Designing a minibinder against an NAD(P)-dependent oxidoreductase

Our starting design is a 64-residue helical minibinder that rests its second and third helices against an NAD(P)-dependent oxidoreductase from Gammaproteobacteria.

Target: METIIVTGASSGFGEAISRRFLAEGYNVIAIARRADRLENLSIDYPGKVHCLAIDIIDKCAVEECLSNLPVAFNNVIALINNAGLSLGFGPALDNSLTDWETMINTNIVALLHITKHMLSSFKEKNRGHIINIGSVAAYYPYIGSNVYGATKAFVHNFTLNLKTDLEGTKIRASCISPGLSKTEFALVRFKGDLNKADSLYENKTYLTAENIAETVFWTFSLPENVNINVLEVMPTGQSFGLGFTKKQDEK

Starting design: SIAEMFDKHVPEPETEFVALRYVQHLAESRDYYLDEGLTDEQVDEIALQFLEVYEAYLERQAAK

Folding the sequences together gives this model.
């Protein structure tokens, strides 16, 4: 059965992406740090989900798991690189070097490792699709985006360079860069009341995890001769500007 | 580091996007924070502080 790998599968985007492919009849290898949220996918889609509760920065665990996939899940035709971290708040002087290095290791180094592992398999089959989840933070900075935004810019540019290196093959490479999105915290704020949680976002610009999942599936489902290079997806009301900065300390 | 994170003074965002981006950052990184020893309730509390800043902004705009 054709199988899709989704990293960060326990997050809002990763879970929605996984469910979108499962609804279409694909098998999913769901990778995330926490087993409990991955198990819900397996319960909802019996026999269709292979859960890998590992930290993607653990290169040995990743290599071992991906080299020993069960026969039911070994026909992988796409890798959705969705796992990522955004650590720290406020300006660069308030951030720790440890947080910066952790983001680089997760958002860049682990992505490169998994991608290179899967490219060997895709090249052997001359079929595959690498879909990297970027962010508009790659293009449009804000206070606190510093290293996080830089890692997403790396992913964006790496995807284009990867596409160039794959010319002449049937392997595709795409970067989907979402804007501002709803999170689970609105539901926590309003104790699970969907109407109240949605009212927080009323008439404002927000993507849902399902919006992103649909763009990922659409990008994947296009014919073999079509490669979406970059898909920047913003809510209709999201602006490119952040407004005015604080006044400078002049006196 | 858990104590440092919880004790840090969270700067007020200048626009609604900054507050909501920080909320989105917390959602993206929840599992990392849990592995570092925070509880779900502690992560939720931090995110709710940012949401309160955003809600207060919305209330000030509506009061015009």
């Amino acid at each position: 059965m054709e199988t899709i790998i989704v990293t960060g599968a326990s997050s809002g985007f990763g879970e929605a992406i996984s469910r979108r492919f499962l609804a279409e009849g694909y098998n999913v290898i769901a990778i995330a740090r926490r087993a409990d949220r991955l198990e819900n996918l397996s319960i909802d889609y019996p026999g269709k989900v292979h859960c890998l509760a590992i930290d993607i920065i653990d290169k040995c665990a990743v290599e071992e798991c991906l080299s020993n996939l069960p026969v039911a899940f070994n026909n992988v035709i796409a890798l959705i690189n969705n796992a990522g971290l955004s650590l720290g708040f406020g300006p660069a002087l308030d951030n720790s070097l440890t947080d910066w290095e952790t983001m680089i290791n997760t958002n860049i180094v682990a992505l490169l490792h998994i991608t290179k592992h899967m490219l060997s398999s895709f090249k052997e089959k001359n079929r595959g699709h690498i879909i990297n989840i970027g962010s508009v933070a790659a293009y449009y900075p804000y206070i606190g985006s510093n290293v996080y935004g830089a890692t997403k810019a790396f992913v964006h540019n790496f995807t284009l360079n990867l596409k160039t290196d794959l010319e002449g093959t049937k392997i595709r490479a795409s970067c989907i860069s979402p804007g501002l999105s709803k999170t689970e915290f609105a539901l926590v704020r309003f104790k699970g009341d969907l109407n109240k949680a949605d009212s927080l976002y009323e008439n404002k610009t927000y993507l849902t995890a399902e919006n992103i999942a649909e763009t990922v599936f659409w990008t994947f489902s296009l014919p073999e001769n079509v490669n979406i290079n970059v898909l920047e997806v913003m809510p209709t009301g999201q602006s490119f500007g952040l407004g005015f900065t604080k006044k400078q300390d002049e006196k | 580091s858990i104590a440092e994170m919880f004790d840090k003074h969270v700067p007020e965002p200048e626009t609604e996007f900054v507050a909501l981006r920080y909320v989105q950052h917390l959602a993206e990184s929840r599992d990392y924070y849990l592995d570092e020893g925070l509880t779900d309730e502690q992560v939720d509390e931090i995110a709710l502080q940012f949401l309160e800043v955003y809600e207060a902004y919305l209330e000030r705009q509506a009061a015009k």

Helix 2 runs from the target's Y142 and L180, past its G84–G90 loop, to its basic R33, R34 and R37. Helix 3 lies over the target's F185, V188 and R189. All structures and binding outcomes here are computed, and none has been measured.

Is there any binding penalty from V43I? None is predicted, and no bonus either. Valine and isoleucine both rest on the target's F185 from helix 3, so the extra carbon seems to add little. The starting design remains the current lead.

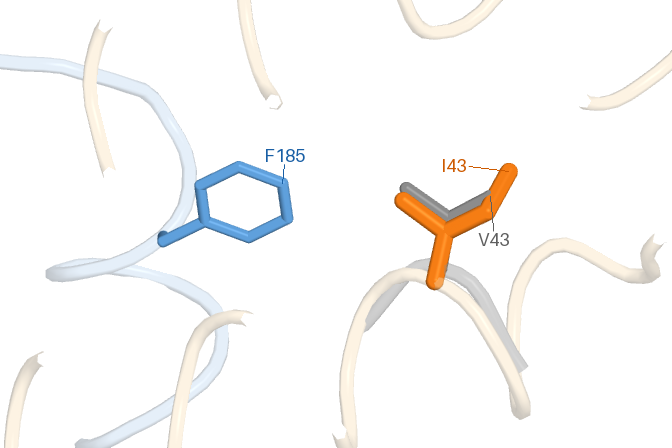
V43I beside target F185, with the old side chain gray, the new one orange and the target blue. Only one of the repeated predictions is pictured each time, with dashes for its possible hydrogen bonds; the description keeps to bonds found in a majority of the models.

Can you tell me if R21M+E28M+Y54L compromises binding? It does in the prediction, which finds no reliable placement. In the current lead, R21 lies against target Y142, E28 hydrogen-bonds to target Y148, and Y54 touches target L200. Methionine cannot reproduce glutamate's bond, a possible cause, though any of the three substitutions could contribute.

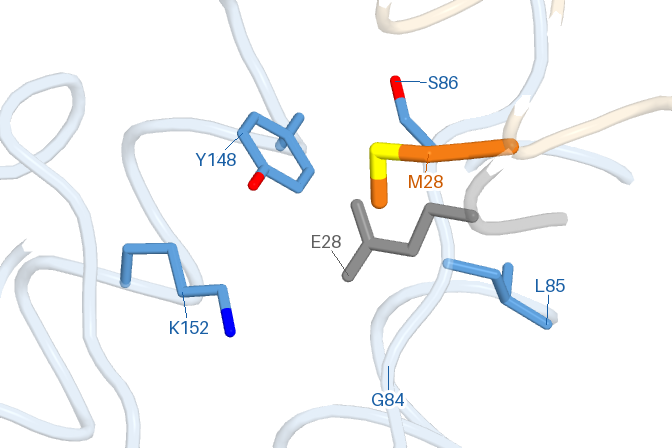
E28M with target G84, L85, Y148 and K152.

Relative to the current lead, is R21M alone a tighter or a looser binder? Far tighter, by prediction. This helix 2 position keeps its contact with target Y142 and adds target L180, suggesting that a flexible, uncharged chain suits that hydrophobic patch. Elsewhere, the binder's M5, F17 and Y22 gain contacts. This variant becomes the current lead.

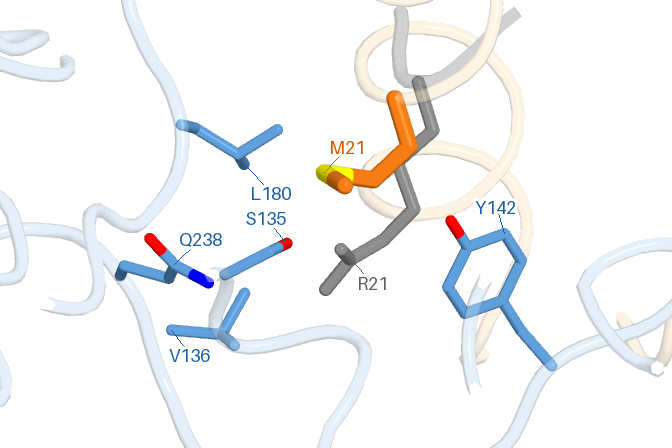
R21M with target V136, Y142 and L180.

Does M21L+Y22H+F50T bring about stronger binding? No, predicted binding weakens. Leucine keeps methionine's partners, but histidine retains only target F89, giving up tyrosine's hydrogen bonds to the target backbone at I143 and G144. On helix 3, threonine loses phenylalanine's contact with that same F89. Either loss could matter.

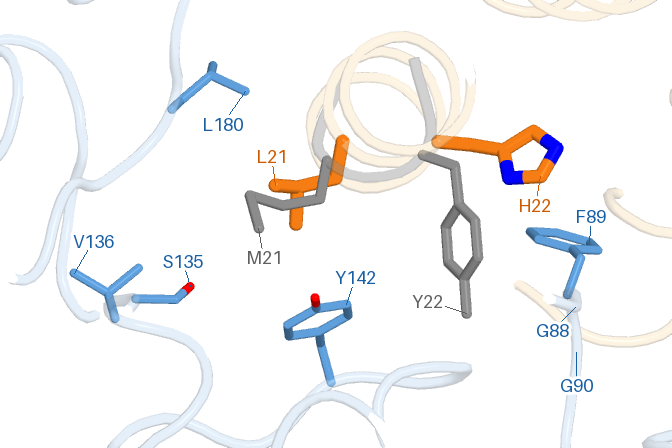
Y22H and M21L with target F89, Y142 and L180.

Does the binder hold the target better with F6M+Q24N+E28V? No, it is predicted to do far worse. Position 6, on helix 1, lets go of target F89. Asparagine preserves the bond to target S181's backbone but lacks glutamine's packing, while valine cannot bond to target Y148 and only grazes G84 and L85 there. The smaller side chains probably fall short of their partners.

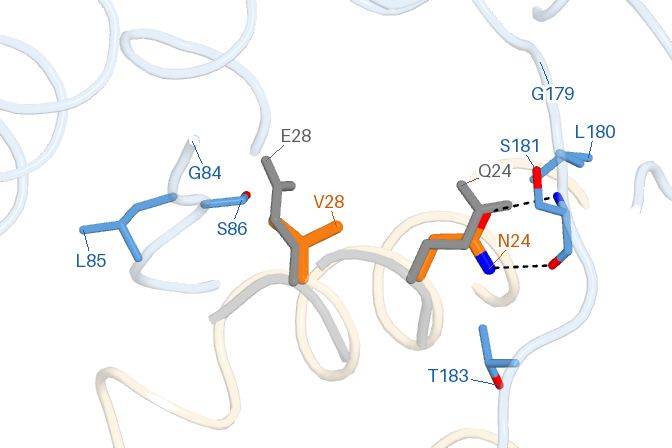
Q24N and E28V with target G84, L85, S181 and T183.

How would F17L+V23I+V43I change engagement with the target? It strengthens modelled engagement. Both isoleucines sit on target F185, as the valines did. On helix 2, leucine merely brushes target Y142 and Q238, where phenylalanine lay against target V136, Y142 and L180. These contacts do not explain the gain, and V43I alone was neutral earlier. All three substitutions join R21M in the current lead.

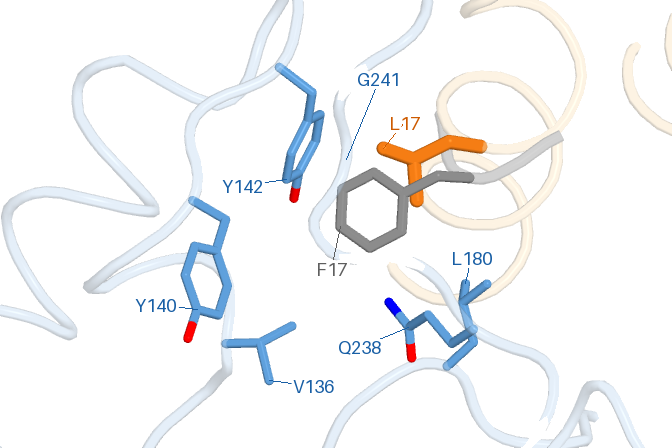
F17L with target V136, Y142, L180 and Q238.

Any binding penalty from S29N? Yes, a large predicted one, and the binder no longer docks convincingly. Serine on helix 2 hydrogen-bonds to the backbone of target S86. Asparagine is polar too, but may be too long for so close an approach.

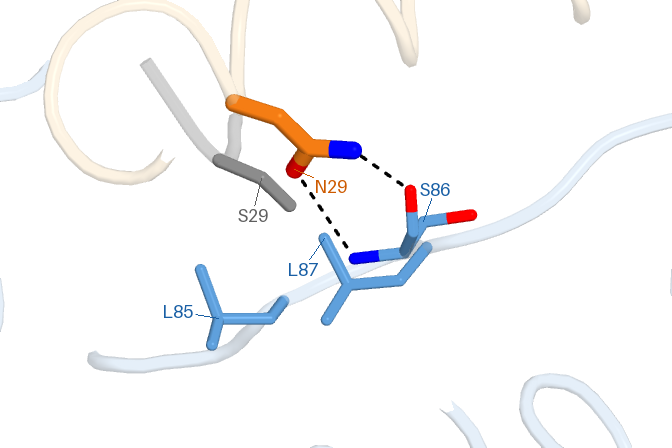
S29N with target L85, S86 and L87.

Would you say Y33I compromises binding? Yes, computed binding suffers. The binder's tyrosine, late in helix 2, leans on target L87, whereas isoleucine finds no lasting partner. Hydrophobic character apparently cannot replace the ring's reach.

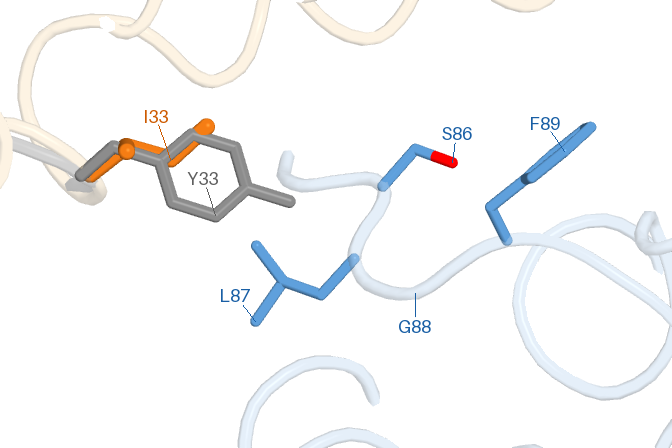
Y33I with the target loop from S86 to F89.

Next to the current lead, is S29D+Y32D+L51F tighter or looser? Much looser, as modelled, and the binder shifts position. Its D29 still bonds to target S86. Its D32 forms a salt bridge with target R33 but gives up tyrosine's contacts with target L87 and T102. Position 51 trades target F185 and R189 for F190, K196 and L200. A new salt bridge does not guarantee a better interface.

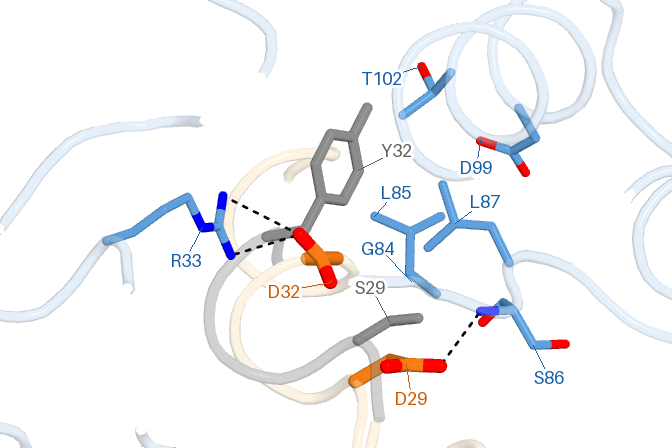
Y32D and S29D with target R33, L85, S86, L87 and T102.

Does L26F produce stronger binding than the current lead? No, predicted binding falls sharply. Leucine, in the middle of helix 2, spans target F89 and F185, while phenylalanine touches only the former. Contacts nearer the binder's N-terminus also rearrange, suggesting that the bulky ring disturbs how it sits.

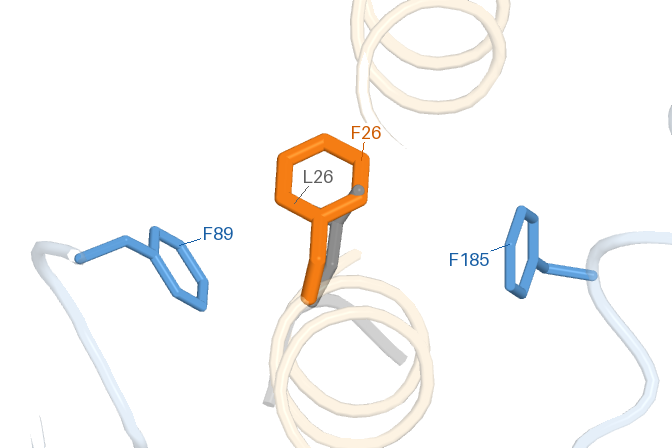
L26F with target F89 and F185.

Is the target bound better with V18L? No, worse in the prediction. Valine, early in helix 2, skims target Y142 and I143, and leucine settles more firmly on the former. But binder V10 loses target I143 and binder Y22 loses target G144, so the local gain may come at their expense.

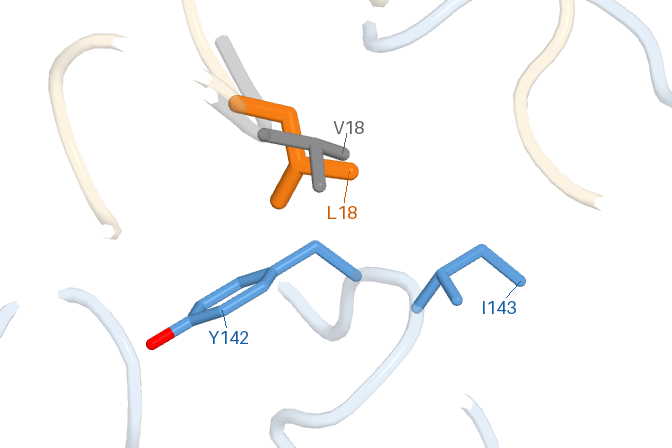
V18L with target Y142 and I143.

What would E28F+D31A+Y32R do to engagement? It greatly weakens predicted engagement, leaving no dependable complex. Phenylalanine cannot make glutamate's bond to target Y148, and alanine cannot make aspartate's bond to target S10 or its salt bridge with target R37. Arginine also replaces a well-packed ring with positive charge near target R33. All are plausible costs.

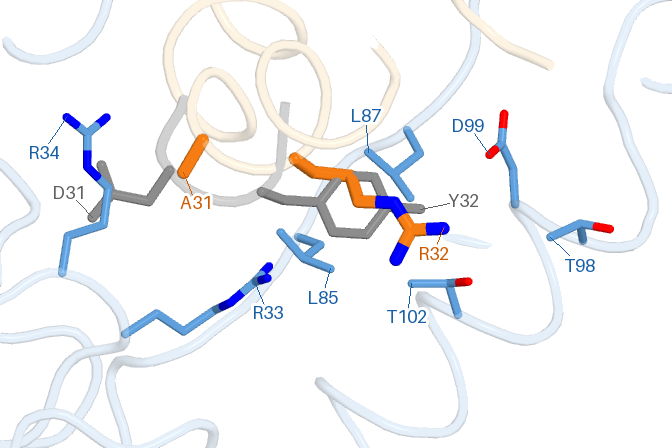
Y32R and D31A with target R33, R34, L85, L87 and T102.

Is there a penalty for E14W+Y22V+D31Q? Yes, a heavy one is computed, with no trustworthy placement. The binder's E14 only grazes target I143 and G243, so it has little to lose, though tryptophan might crowd them. Valine lacks the tyrosine hydroxyl for bonding to the target backbone at G90 and I143, and glutamine lacks the charge to pair with target R37.

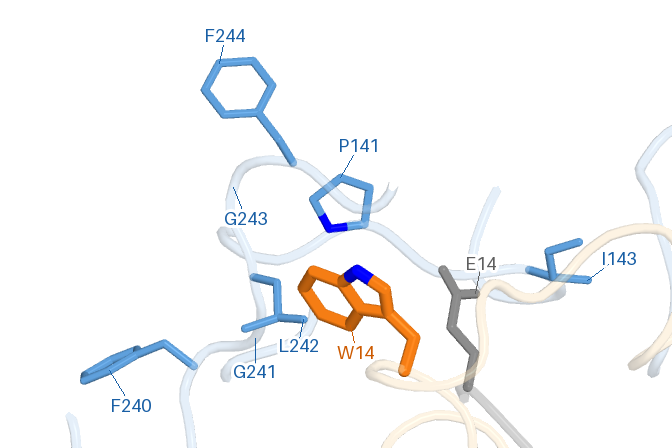
E14W with target I143, G243 and F244.

Can you tell whether Y22D+L26A+Y32E compromises binding? Severely, according to the prediction, and no clear binding arrangement emerges. The original helix 2 side chains together cover the target's L85, L87, F89 and F185. Two acids and an alanine are probably poor partners for that hydrophobic surface.

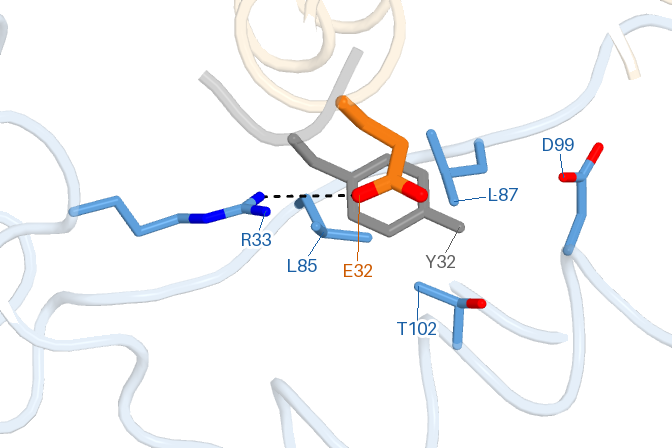
Y32E with target R33, L85, L87 and T102.

Compared with the current lead, does E14N+I23N+I43F bind more tightly or more loosely? Far more loosely, by computation, and its placement is uncertain. Both isoleucines touch target F185, where asparagine may be too polar and phenylalanine too large. The effect of the peripheral E14N cannot be separated from theirs.

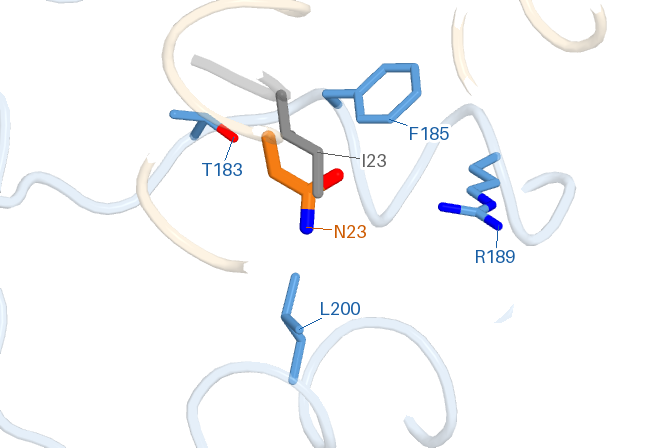
I23N with target T183, F185, R189 and L200.

Does V18F+D31Y+Q61W lead to stronger binding? No, modelled binding is much weaker. Phenylalanine presses on target Y142 and I143, yet binder V10 and Y22 lose the same contacts as with V18L. Tyrosine swaps aspartate's salt bridge to target R37 for a hydrogen bond, and position 61 has no stable partner before or after. Added bulk and lost charge are both suspects.

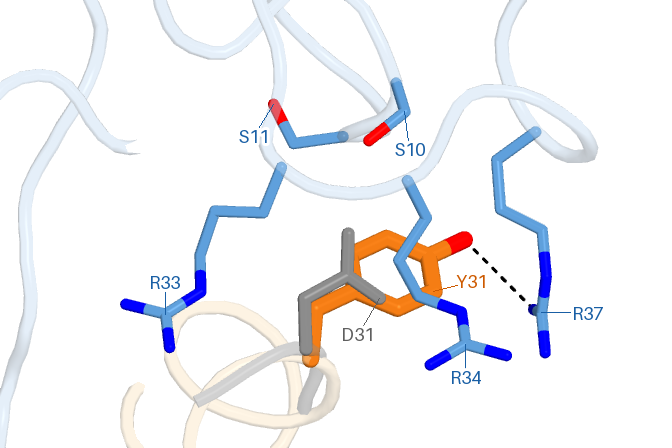
D31Y with target S10, R33, R34 and R37.

Does the binder do better with H25N? No, predicted binding is about the same. On helix 2, asparagine keeps histidine's hydrogen bonds to target S86 and Y142 while losing its packing against target Y142 and Y148. The bonds seem to matter more than the ring. The current lead keeps its histidine.

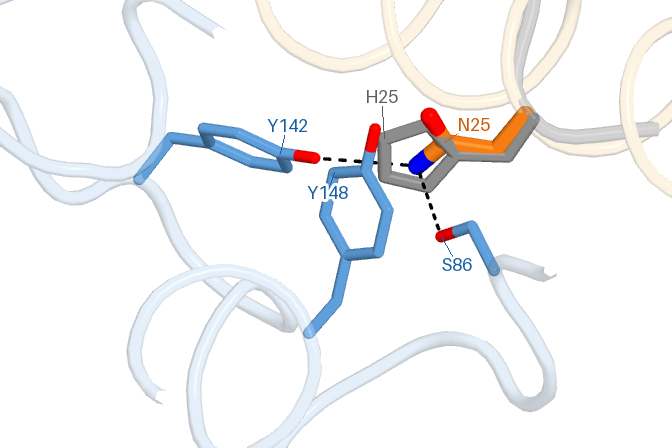
H25N with target S86, Y142 and Y148.

The best design overall carries F17L+R21M+V23I+V43I and is predicted to bind far better than the start, with a confidently modelled interface.

Final design: SIAEMFDKHVPEPETELVALMYIQHLAESRDYYLDEGLTDEQIDEIALQFLEVYEAYLERQAAK

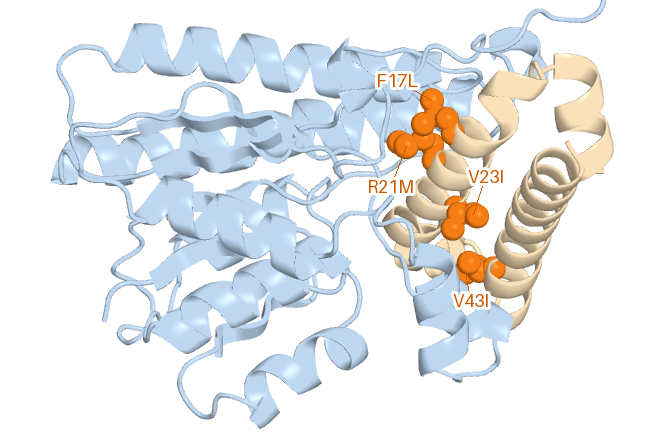
The final complex, with the target pale blue, the binder pale orange and the substituted side chains as orange spheres.

So what does this target want? The predictions favor an interface carried by the binder's helix 2, with helix 3 helping to cover target F89 and F185. The clearest gain is methionine in place of arginine at binder position 21, facing target Y142 and L180. Single substitutions also favor keeping the binder's compact V18, bridging L26, small hydrogen-bonding S29 and aromatic Y33. Position 25 accepts histidine or asparagine, which make the same hydrogen bonds.

Combined substitutions give less certain support to the binder's tyrosines at 22 and 32, glutamate at 28 for target Y148, and aspartate at 31 for the target's arginines. Leucine at binder position 17 with isoleucines at 23 and 43 is favored as a set. The predictions discourage added bulk at binder positions 18, 26 and 29, polar replacements over the target's hydrophobic residues, and new contacts bought at the cost of established ones.